# Editing an antibody Fv against UPF0434 protein HPKKFMNG_03024

The target is the bacterial UPF0434 protein HPKKFMNG_03024.

Target sequence: MAETANTVDPELLALLVCPLSRRPLVQVGDRLLCYESRKAYRIEDGIPIMLVEEATDIPESELPDPYKGKPAVTSPEPYPAE

Starting Fv, with each chain numbered sequentially: VH: EVKLVESGGGLGQPGGSLRLSCATSGFTSKNYIVNWARQPPGKALEWLGFILLLGGEGTTEYSASVKGRFTISRDNSQGILYLQMNTLRAEDSATYYCARKDFEKETYWGQGTSVTVSS VL: DVLMTQTPLSLPVSLGDQASISCRFSQSLLSSQGVYLLEWYLQKSGQSPKLLIYKGSNRASGVPDRFSGSGSGTDFTLKISRVEAEDLGVYYCFQPLALPRTFGGGTKLEIK

The predicted pose of the binder on its target:
């Protein structure tokens, strides 16, 4: 039995945004992270689980420096596309 | 063996409506994207929008040229995708294509269906 | 919106010639996973588009190795090493990275 590769298809990843903040996602290991909302979403068998209620929080210590000390974005406003 | 077949094209009236269908078979993934594109006679392809199916949730996006007039949807039970075309204009005259990509797989296109909107 | 320019609009060739088609973009097509999201399609007369190249350089299933895609960042090229009659038609680049997704204006590959 092959161990599941959790790499998300790059085209799929390009289409996804954080369901809480509508901000970009990045794959780190077996999770998709939104540094702006501080939410992490698990991946099961290559398919991201994009449910806010199943997300975990990214601790301050795990944020890249540009995001440290900034309030988490918890809504899609303001939209870059608006 | 995968297959996409568009249908529902024909003659429309300005301000009227048409609904196009994209019937799919031979696909096995529940996670996929279907794009709609069109091509006016003698002109370039134009992307219109997509529906992304992920975990049973459908997310849509549209080009500015059709946003607010066209709606992409699917029949949950039959694997049929729809393009609802409202407020038709003469510039909507084109061959319409659906194209499906299951993730980690290649994109496949239907044969197209022709729409003519008389002026 | 990502602006794009596909050149040339028309490319007359003799059979057996090398052909080269370019697409350029106002921003990089590099995805967050380090691959370029750029596709090339061929549309033969009276047919639907057919995928030739995905992720900038990967040939789709059944595509002969005389087709090659290259480029990085904002500048991408499709080359055909020896044009055959079945290669004639209109070529399109397509970017699925940014919204709106966009096709190039097309390049008609035709006999001199």
């Amino acid at each position: 039995m092959a161990e599941t590769a959790n790499t998300v298809d790059p085209e799929l990843l390009a289409l996804l945004v954080c369901p809480l903040s509508r901000r970009p996602l990045v794959q780190v290991g077996d999770r998709l992270l939104c540094y702006e909302s501080r939410k992490a979403y698990r991946i099961e068998d290559g398919i991201p689980i994009m449910l806010v209620e199943e997300a975990t929080d990214i601790p301050e210590s795990e944020l890249p420096d540009p995001y440290k000390g900034k309030p988490a974005v918890t809504s899609p406003e303001p939209y870059p596309a608006e | 063996e995968v297959k996409l077949v568009e249908s529902g094209g024909g003659l429309g009236q300005p301000g009227g409506s048409l609904r196009l269908s994209c019937a799919t078979s031979g696909f096995t993934s529940k996670n996929y994207i279907v794009n709609w594109a069109r091509q006016p006679p003698g002109k370039a392809l134009e992307w219109l929008g997509f529906i992304l199916l992920l975990g049973g949730e459908g997310t849509t996006e549209y080009s500015a040229s059709v946003k607010g007039r066209f709606t992409i949807s699917r029949d949950n039970s039959q694997g049929i995708l729809y393009l609802q075309m409202n407020t038709l204009r003469a510039e909507d005259s084109a061959t319409y294509y659906c194209a499906r990509k299951d993730f980690e797989k290649e994109t496949y296109w239907g044969q197209g269906t022709s729409v003519t909107v008389s002026s | 919106d990502v602006l794009m320019t596909q050149t040339p609009l028309s490319l007359p060739v003799s059979l057996g010639d090398q052909a080269s088609i370019s697409c350029r973009f106002s921003q990089s097509l590099l995805s967050s996973q380090g691959v370029y999201l750029l596709e090339w399609y061929l549309q033969k007369s009276g047919q639907s588009p057919k995928l030739l190249i995905y992720k900038g350089s990967n040939r789709a299933s059944g595509v002969p190795d005389r087709f090659s895609g290259s480029g990085s960042g904002t500048d991408f090229t499709l080359k055909i090493s020896r044009v055959e009659a079945e290669d004639l038609g209109v070529y399109y680049c397509f970017q699925p990275l940014a919204l709106p997704r966009t096709f190039g204006g097309g390049t008609k590959l035709e006999i001199k």

All structures and effects on binding below are computed predictions, plausible but not measured.

## Trial 1: heavy Phe103Asn and light Gln33Leu

The starting design is the first baseline. Heavy Phe103 rests against target Asp9 and Leu12. Light Gln33 touches target Pro10 and Leu13 and hydrogen-bonds to target Gln27 and the Val8 backbone.

The edited design is predicted to underperform the baseline. Heavy Asn103 makes no lasting contact, and light Leu33 keeps the packing but loses the hydrogen bonds. Either loss could be responsible.

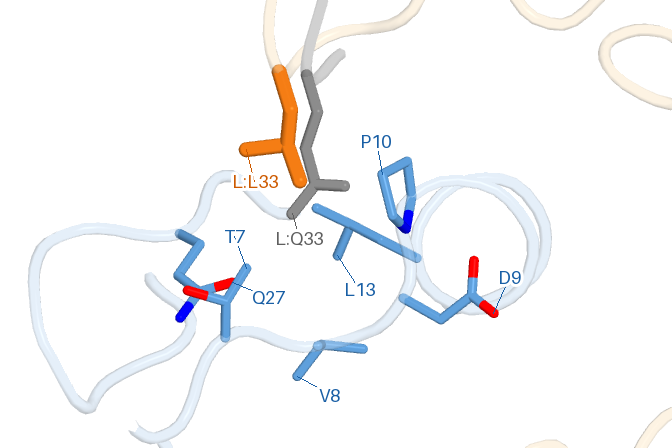
Light Gln33Leu near target Val8, Pro10, Leu13 and Gln27, with the old side chain gray, the new one orange and target residues blue. Dashes in these pictures mark polar contacts in a single prediction; a bond that most other predictions lack is treated as absent in the text.

## Trial 2: heavy Lys101Ile

Heavy Lys101, in CDR-H3, forms a salt bridge with target Asp9 and lies against Glu11.

Against the baseline, predicted binding is far weaker, and the complex cannot be modelled reliably. The likely cause is the loss of a positive charge beside these acidic target residues.

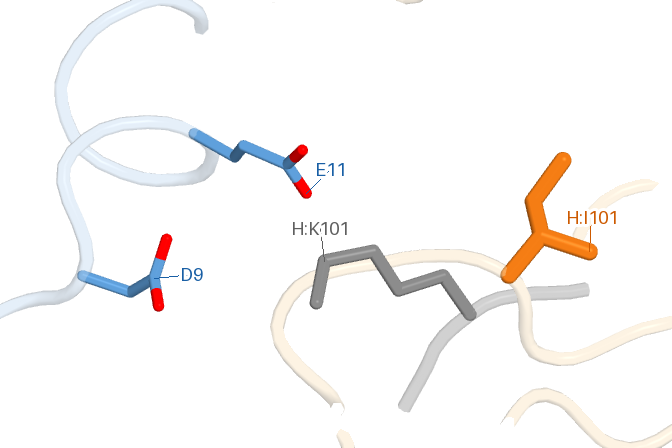
Heavy Lys101Ile with target Asp9 and Glu11.

## Trial 3: heavy Phe103Tyr and light Leu97Phe

Heavy Phe103 contacts target Asp9 and Leu12 from CDR-H3, while light Leu97, in CDR-L3, only grazes target Ala14.

The pair weakens predicted affinity. Heavy Tyr103 keeps the old contacts and adds target Gly46, and light Phe97 stays marginal, so the contacts do not explain the decline.

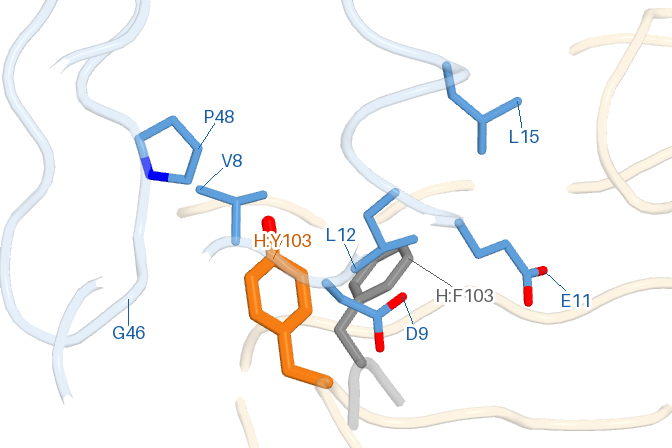
Heavy Phe103Tyr near target Asp9, Leu12 and Gly46.

## Trial 4: heavy Phe50Trp and heavy Lys101Met

Heavy Phe50, in CDR-H2, sits against target Leu15, and heavy Lys101 pairs with target Asp9.

Here the edits lower computed binding sharply, leaving no dependable placement on the target. Methionine has roughly lysine's reach without its charge, which suggests the same problem as in trial 2, though the bulkier tryptophan may contribute.

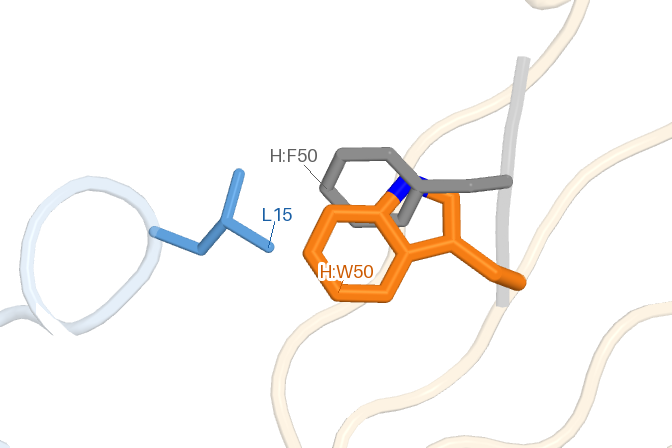
Heavy Phe50Trp with target Leu15.

## Trial 5: heavy Asn31Val and heavy Phe103Ile

Heavy Asn31, in CDR-H1, touches target Ile47, and heavy Phe103 covers target Asp9 and Leu12.

The model gives essentially unaltered binding, and the baseline stays. Heavy Val31 adds contact with target Leu12, while heavy Ile103 keeps the ring's partners. Heavy 103 may need a nonpolar side chain more than an aromatic one, unless the valine masks a loss.

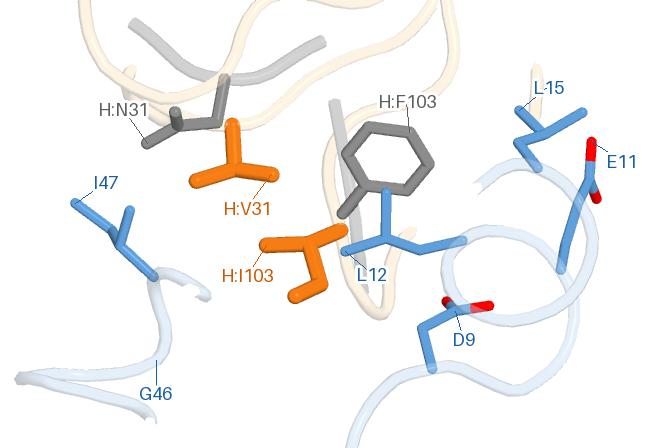
Heavy Phe103Ile and Asn31Val near target Asp9, Leu12 and Ile47.

## Trial 6: heavy Leu52Glu and heavy Phe103Gly

Heavy Leu52, in CDR-H2, lies against target Leu12 and Leu15. Heavy Phe103 also meets target Leu12, along with Asp9.

These edits are expected to make the antibody a far less potent binder, and no trustworthy complex emerges. Placing a charge against the target's leucines while removing a ring probably disrupts a hydrophobic patch, but the two effects cannot be separated.

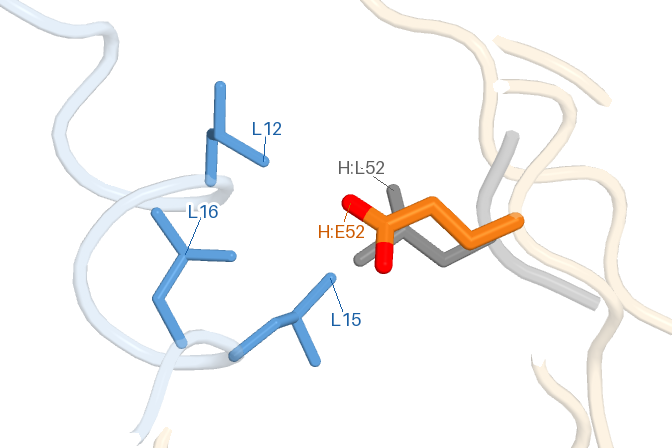
Heavy Leu52Glu, with the variant laid onto the earlier design's pose, near target Leu12, Leu15 and Leu16.

## Trial 7: light Gln33Val and light Pro96His

Light Gln33, in CDR-L1, hydrogen-bonds to target Val8 and Gln27 and touches Pro10 and Leu13. Light Pro96, in CDR-L3, abuts target Glu11.

The variant roughly matches the baseline in predicted binding and is not kept. Light Val33 retains only target Pro10, light His96 stays against target Glu11, and heavy Lys101 gains a salt bridge to that glutamate. The glutamine's hydrogen bonds thus seem dispensable, or their loss is offset.

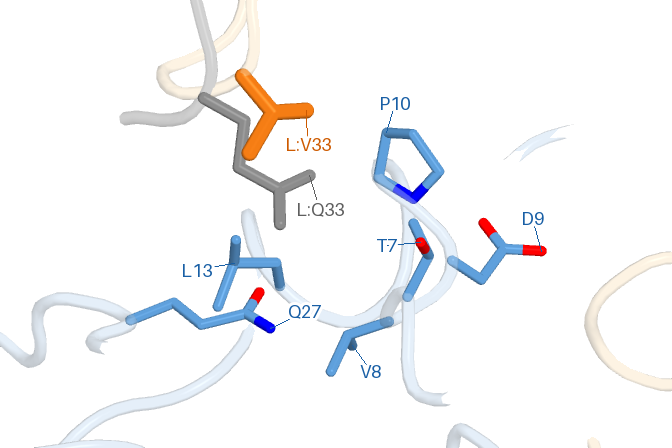
Light Gln33Val near target Val8, Pro10, Leu13 and Gln27.

## Trial 8: light Lys55Tyr and light Pro96Val

Light Lys55, in CDR-L2, touches target Pro10, and light Pro96 touches target Glu11.

Against the baseline, predicted binding is stronger, and both edits are carried forward. Each new residue keeps its predecessor's partner, and light Leu37 now also meets target Glu11. Aromatic rings often stack well on proline, which may favor the tyrosine, but neither edit is tested alone.

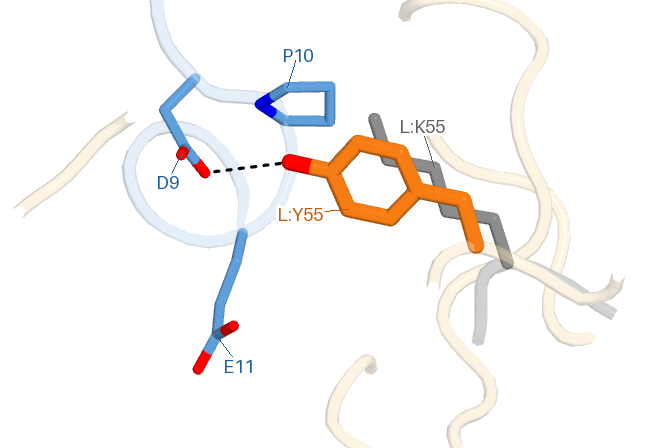
Light Lys55Tyr near target Asp9, Pro10 and Glu11.

## Trial 9: heavy Asn31His

Heavy Asn31 leans on Ile47 in a target loop.

The edit leaves predicted affinity about as it is and is not adopted. Histidine touches the same isoleucine, suggesting a contact that tolerates different shapes.

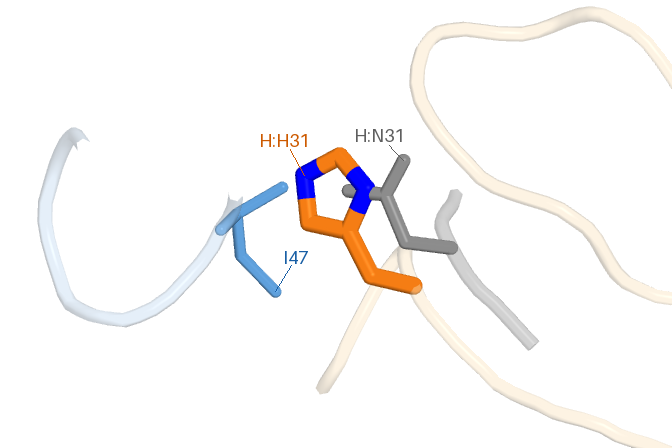
Heavy Asn31His with target Ile47.

## Trial 10: heavy Leu54Pro and light Tyr55Asp

Heavy Leu54, in CDR-H2, contacts target Leu12, and light Tyr55 rests on target Pro10.

Here modelled binding falls. Heavy Pro54 touches target Ile47 instead, and light Asp55 makes no stable contact. Lost packing and a negative charge near target Asp9 and Glu11 are plausible causes, and proline may also alter its loop.

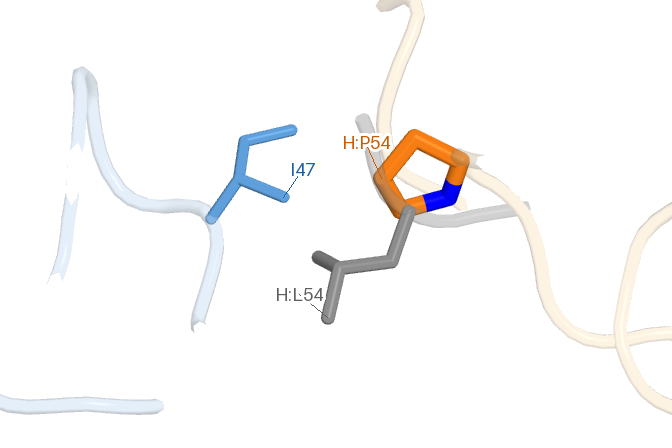
Heavy Leu54Pro near target Ile47, with the old binder laid onto the new pose.

## Trial 11: heavy Leu54Phe and light Val96Gln

Heavy Leu54 meets target Leu12, and light Val96 meets target Glu11.

The model gives impaired binding. Yet heavy Phe54 extends its reach to target Leu16, Pro48 and Met50, and light Gln96 hydrogen-bonds to target Glu11. These contacts do not account for the result: touching more of the target need not mean fitting it better.

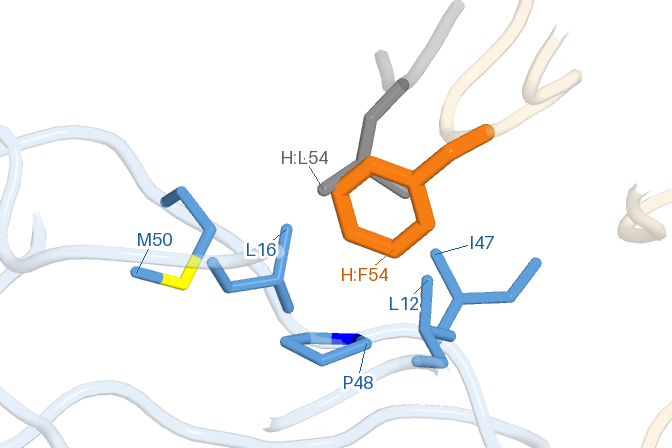
Heavy Leu54Phe near target Leu12, Leu16, Pro48 and Met50.

## Trial 12: light Val35Ile and light Val96Ile

Light Val35, in CDR-L1, touches target Pro10, and light Val96 touches target Glu11.

The edits are expected to leave the antibody about equally potent at binding, so the baseline stands. Each isoleucine keeps the valine's partner. Both sites apparently accept an extra carbon without net benefit.

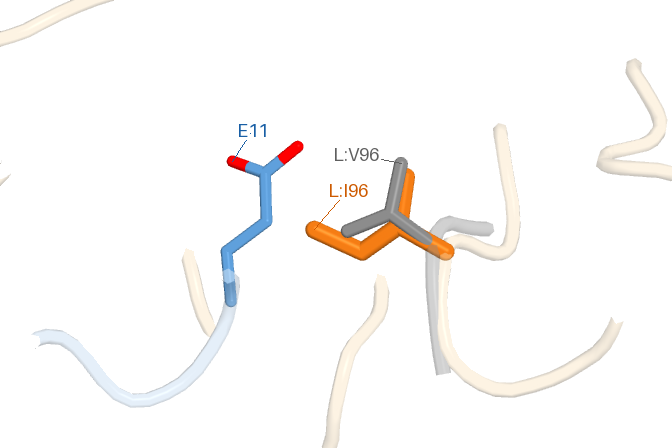
Light Val96Ile with target Glu11.

## Trial 13: heavy Ile33Arg and light Tyr55Asn

Heavy Ile33, in CDR-H1, only brushes target Glu11 and Leu15, while light Tyr55 lies on target Pro10.

This pair is predicted to underperform the baseline by a wide margin. Heavy Arg33 presses against target Glu11 and Leu15 and forms a salt bridge with the glutamate. However, light Asn55 loses hold of the target, and light Arg101 loses its packing against target Glu11. The new arginine may crowd a site already served by other residues, or the missing ring may be the larger cost.

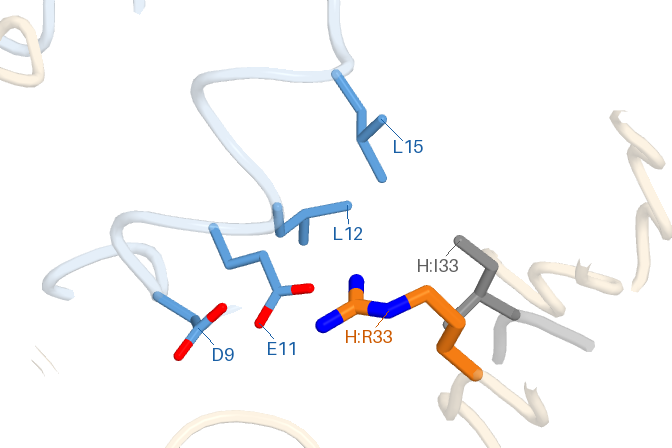
Heavy Ile33Arg near target Glu11 and Leu15.

## Trial 14: heavy Asn31Asp and heavy Lys101Tyr

Heavy Asn31 touches target Ile47, and heavy Lys101 bridges to target Asp9 while contacting Glu11.

Against the baseline, computed binding is weaker. Heavy Asp31 disengages, and heavy Tyr101 only skims target Glu11. Target Asp9 loses its salt bridge and a hydrogen bond from the heavy Glu104 backbone, though it gains one from heavy Tyr32. The missing positive charge is again a likely cause, but the added aspartate may share the blame.

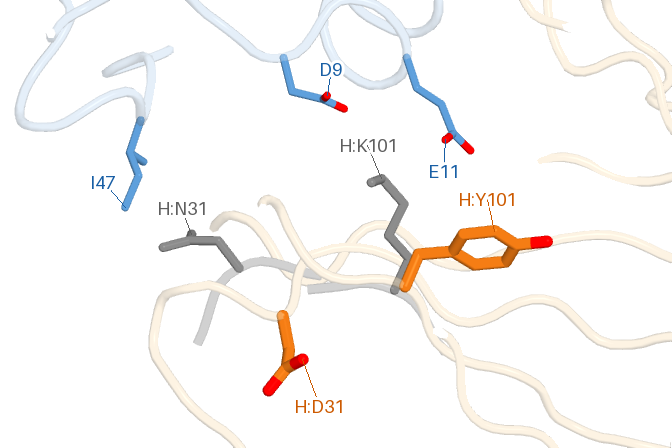
Heavy Lys101Tyr and Asn31Asp with target Asp9, Glu11 and Ile47.

## Trial 15: heavy Leu54Val and light Leu97Phe

Heavy Leu54 contacts target Leu12, and light Leu97 scarcely reaches target Ala14.

Predicted affinity stays about the same, and neither edit is kept. Heavy Val54 preserves the leucine contact, while light Phe97 has no consistent partner. This apparent tolerance of light Phe97 hints that heavy Tyr103 is the liability in trial 3.

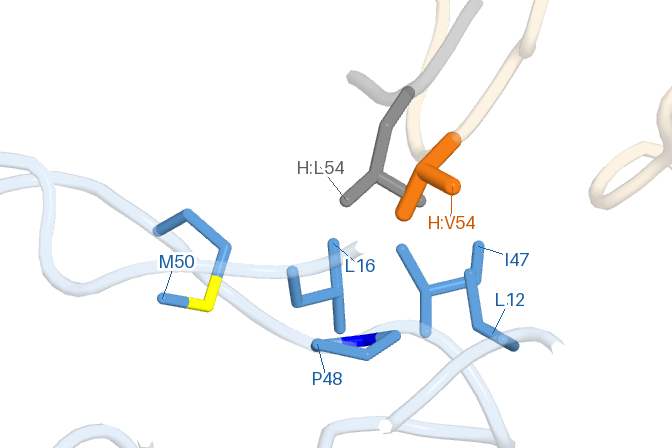
Heavy Leu54Val near target Leu12, Leu16 and Pro48.

## Trial 16: heavy Glu104Asn and light Glu39Asn

Heavy Glu104, in CDR-H3, lies against target Asp9 and hydrogen-bonds to it through its own backbone. Light Glu39, in CDR-L1, sits near the like charge of target Glu11.

Here the edits raise predicted binding, and both join the baseline. Heavy Asn104 keeps those contacts and adds hydrogen bonds to the backbone of target Thr7 and Asp9, while light Asn39 only grazes target Glu11. Nearby packing shifts, with heavy Ile33 taking over target Leu12 from heavy Leu52 and Leu54. Neutral amides probably relieve repulsion from this acidic stretch, although each edit's share is unknown.

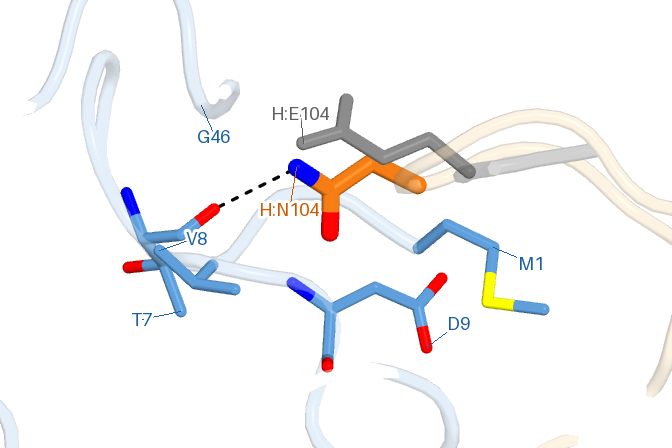
Heavy Glu104Asn near target Thr7, Val8 and Asp9.

## Trial 17: heavy Gly55Asn

Heavy Gly55, in CDR-H2, has no side chain and no persistent contact with the target.

The model gives improved binding, and the edit is kept. Heavy Asn55 hydrogen-bonds to the backbone of target Pro48 and Met50 and rests against Ile49. The gain belongs to this single edit, probably because an amide can both donate to and accept from a loop's exposed backbone.

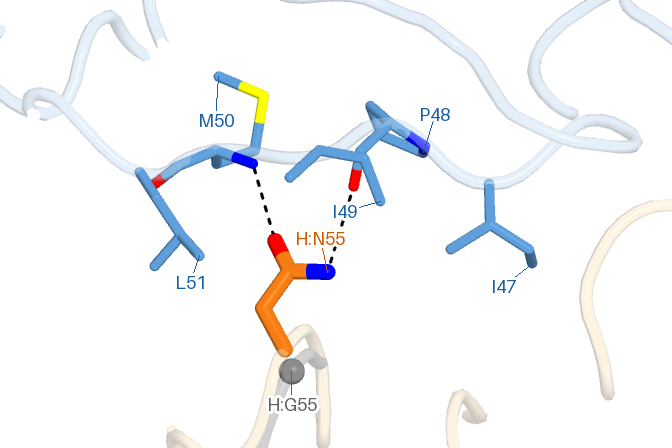
Heavy Gly55Asn near target Pro48, Ile49 and Met50.

## The final design and what the target wants

The best design carries light Lys55Tyr, Pro96Val and Glu39Asn with heavy Glu104Asn and Gly55Asn. It is predicted to bind far better than the starting design, and its interface is modelled with confidence.

Final sequence: VH: EVKLVESGGGLGQPGGSLRLSCATSGFTSKNYIVNWARQPPGKALEWLGFILLLNGEGTTEYSASVKGRFTISRDNSQGILYLQMNTLRAEDSATYYCARKDFNKETYWGQGTSVTVSS VL: DVLMTQTPLSLPVSLGDQASISCRFSQSLLSSQGVYLLNWYLQKSGQSPKLLIYYGSNRASGVPDRFSGSGSGTDFTLKISRVEAEDLGVYYCFQVLALPRTFGGGTKLEIK

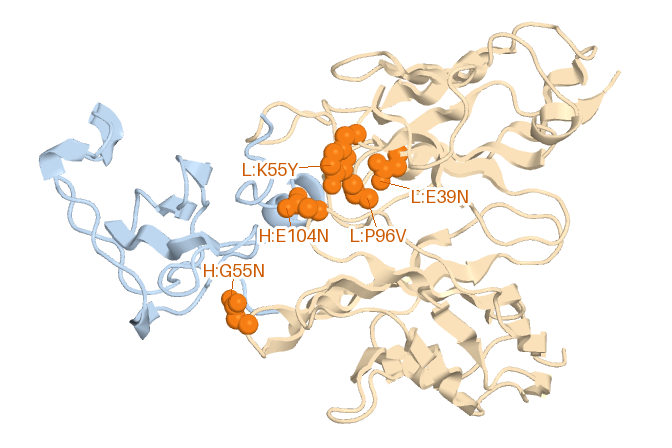
The final complex, with the target pale blue, the binder pale orange and side chains that differ from the start as orange spheres.

Around target Asp9 and Glu11, the predictions favor well-placed positive charges with neutral neighbors. Heavy Lys101 and light Arg101 supply the salt bridges, and asparagines at heavy 104 and light 39 together do better than glutamates. Target Pro10 is enclosed by light Gln33, Val35, Leu37 and Tyr55. Here the favored combination is tyrosine at light 55 with valine or isoleucine at light 96, beside target Glu11.

The target's helical Leu12 and Leu15 and the adjoining Leu16 appear to want nonpolar partners, supplied by heavy Ile33, Phe50, Leu54 and Phe103. Valine at heavy 54 and isoleucine at heavy 103 seem tolerated. The target backbone from Pro48 to Met50 favors a hydrogen-bonding side chain, asparagine, at heavy 55.

The predictions argue most directly against replacing heavy Lys101. On the less certain evidence of paired edits, they also disfavor polar residues or glycine at heavy 103, glutamate at heavy 52, arginine at heavy 33, proline or phenylalanine at heavy 54, glutamine at light 96, and short polar residues at light 55.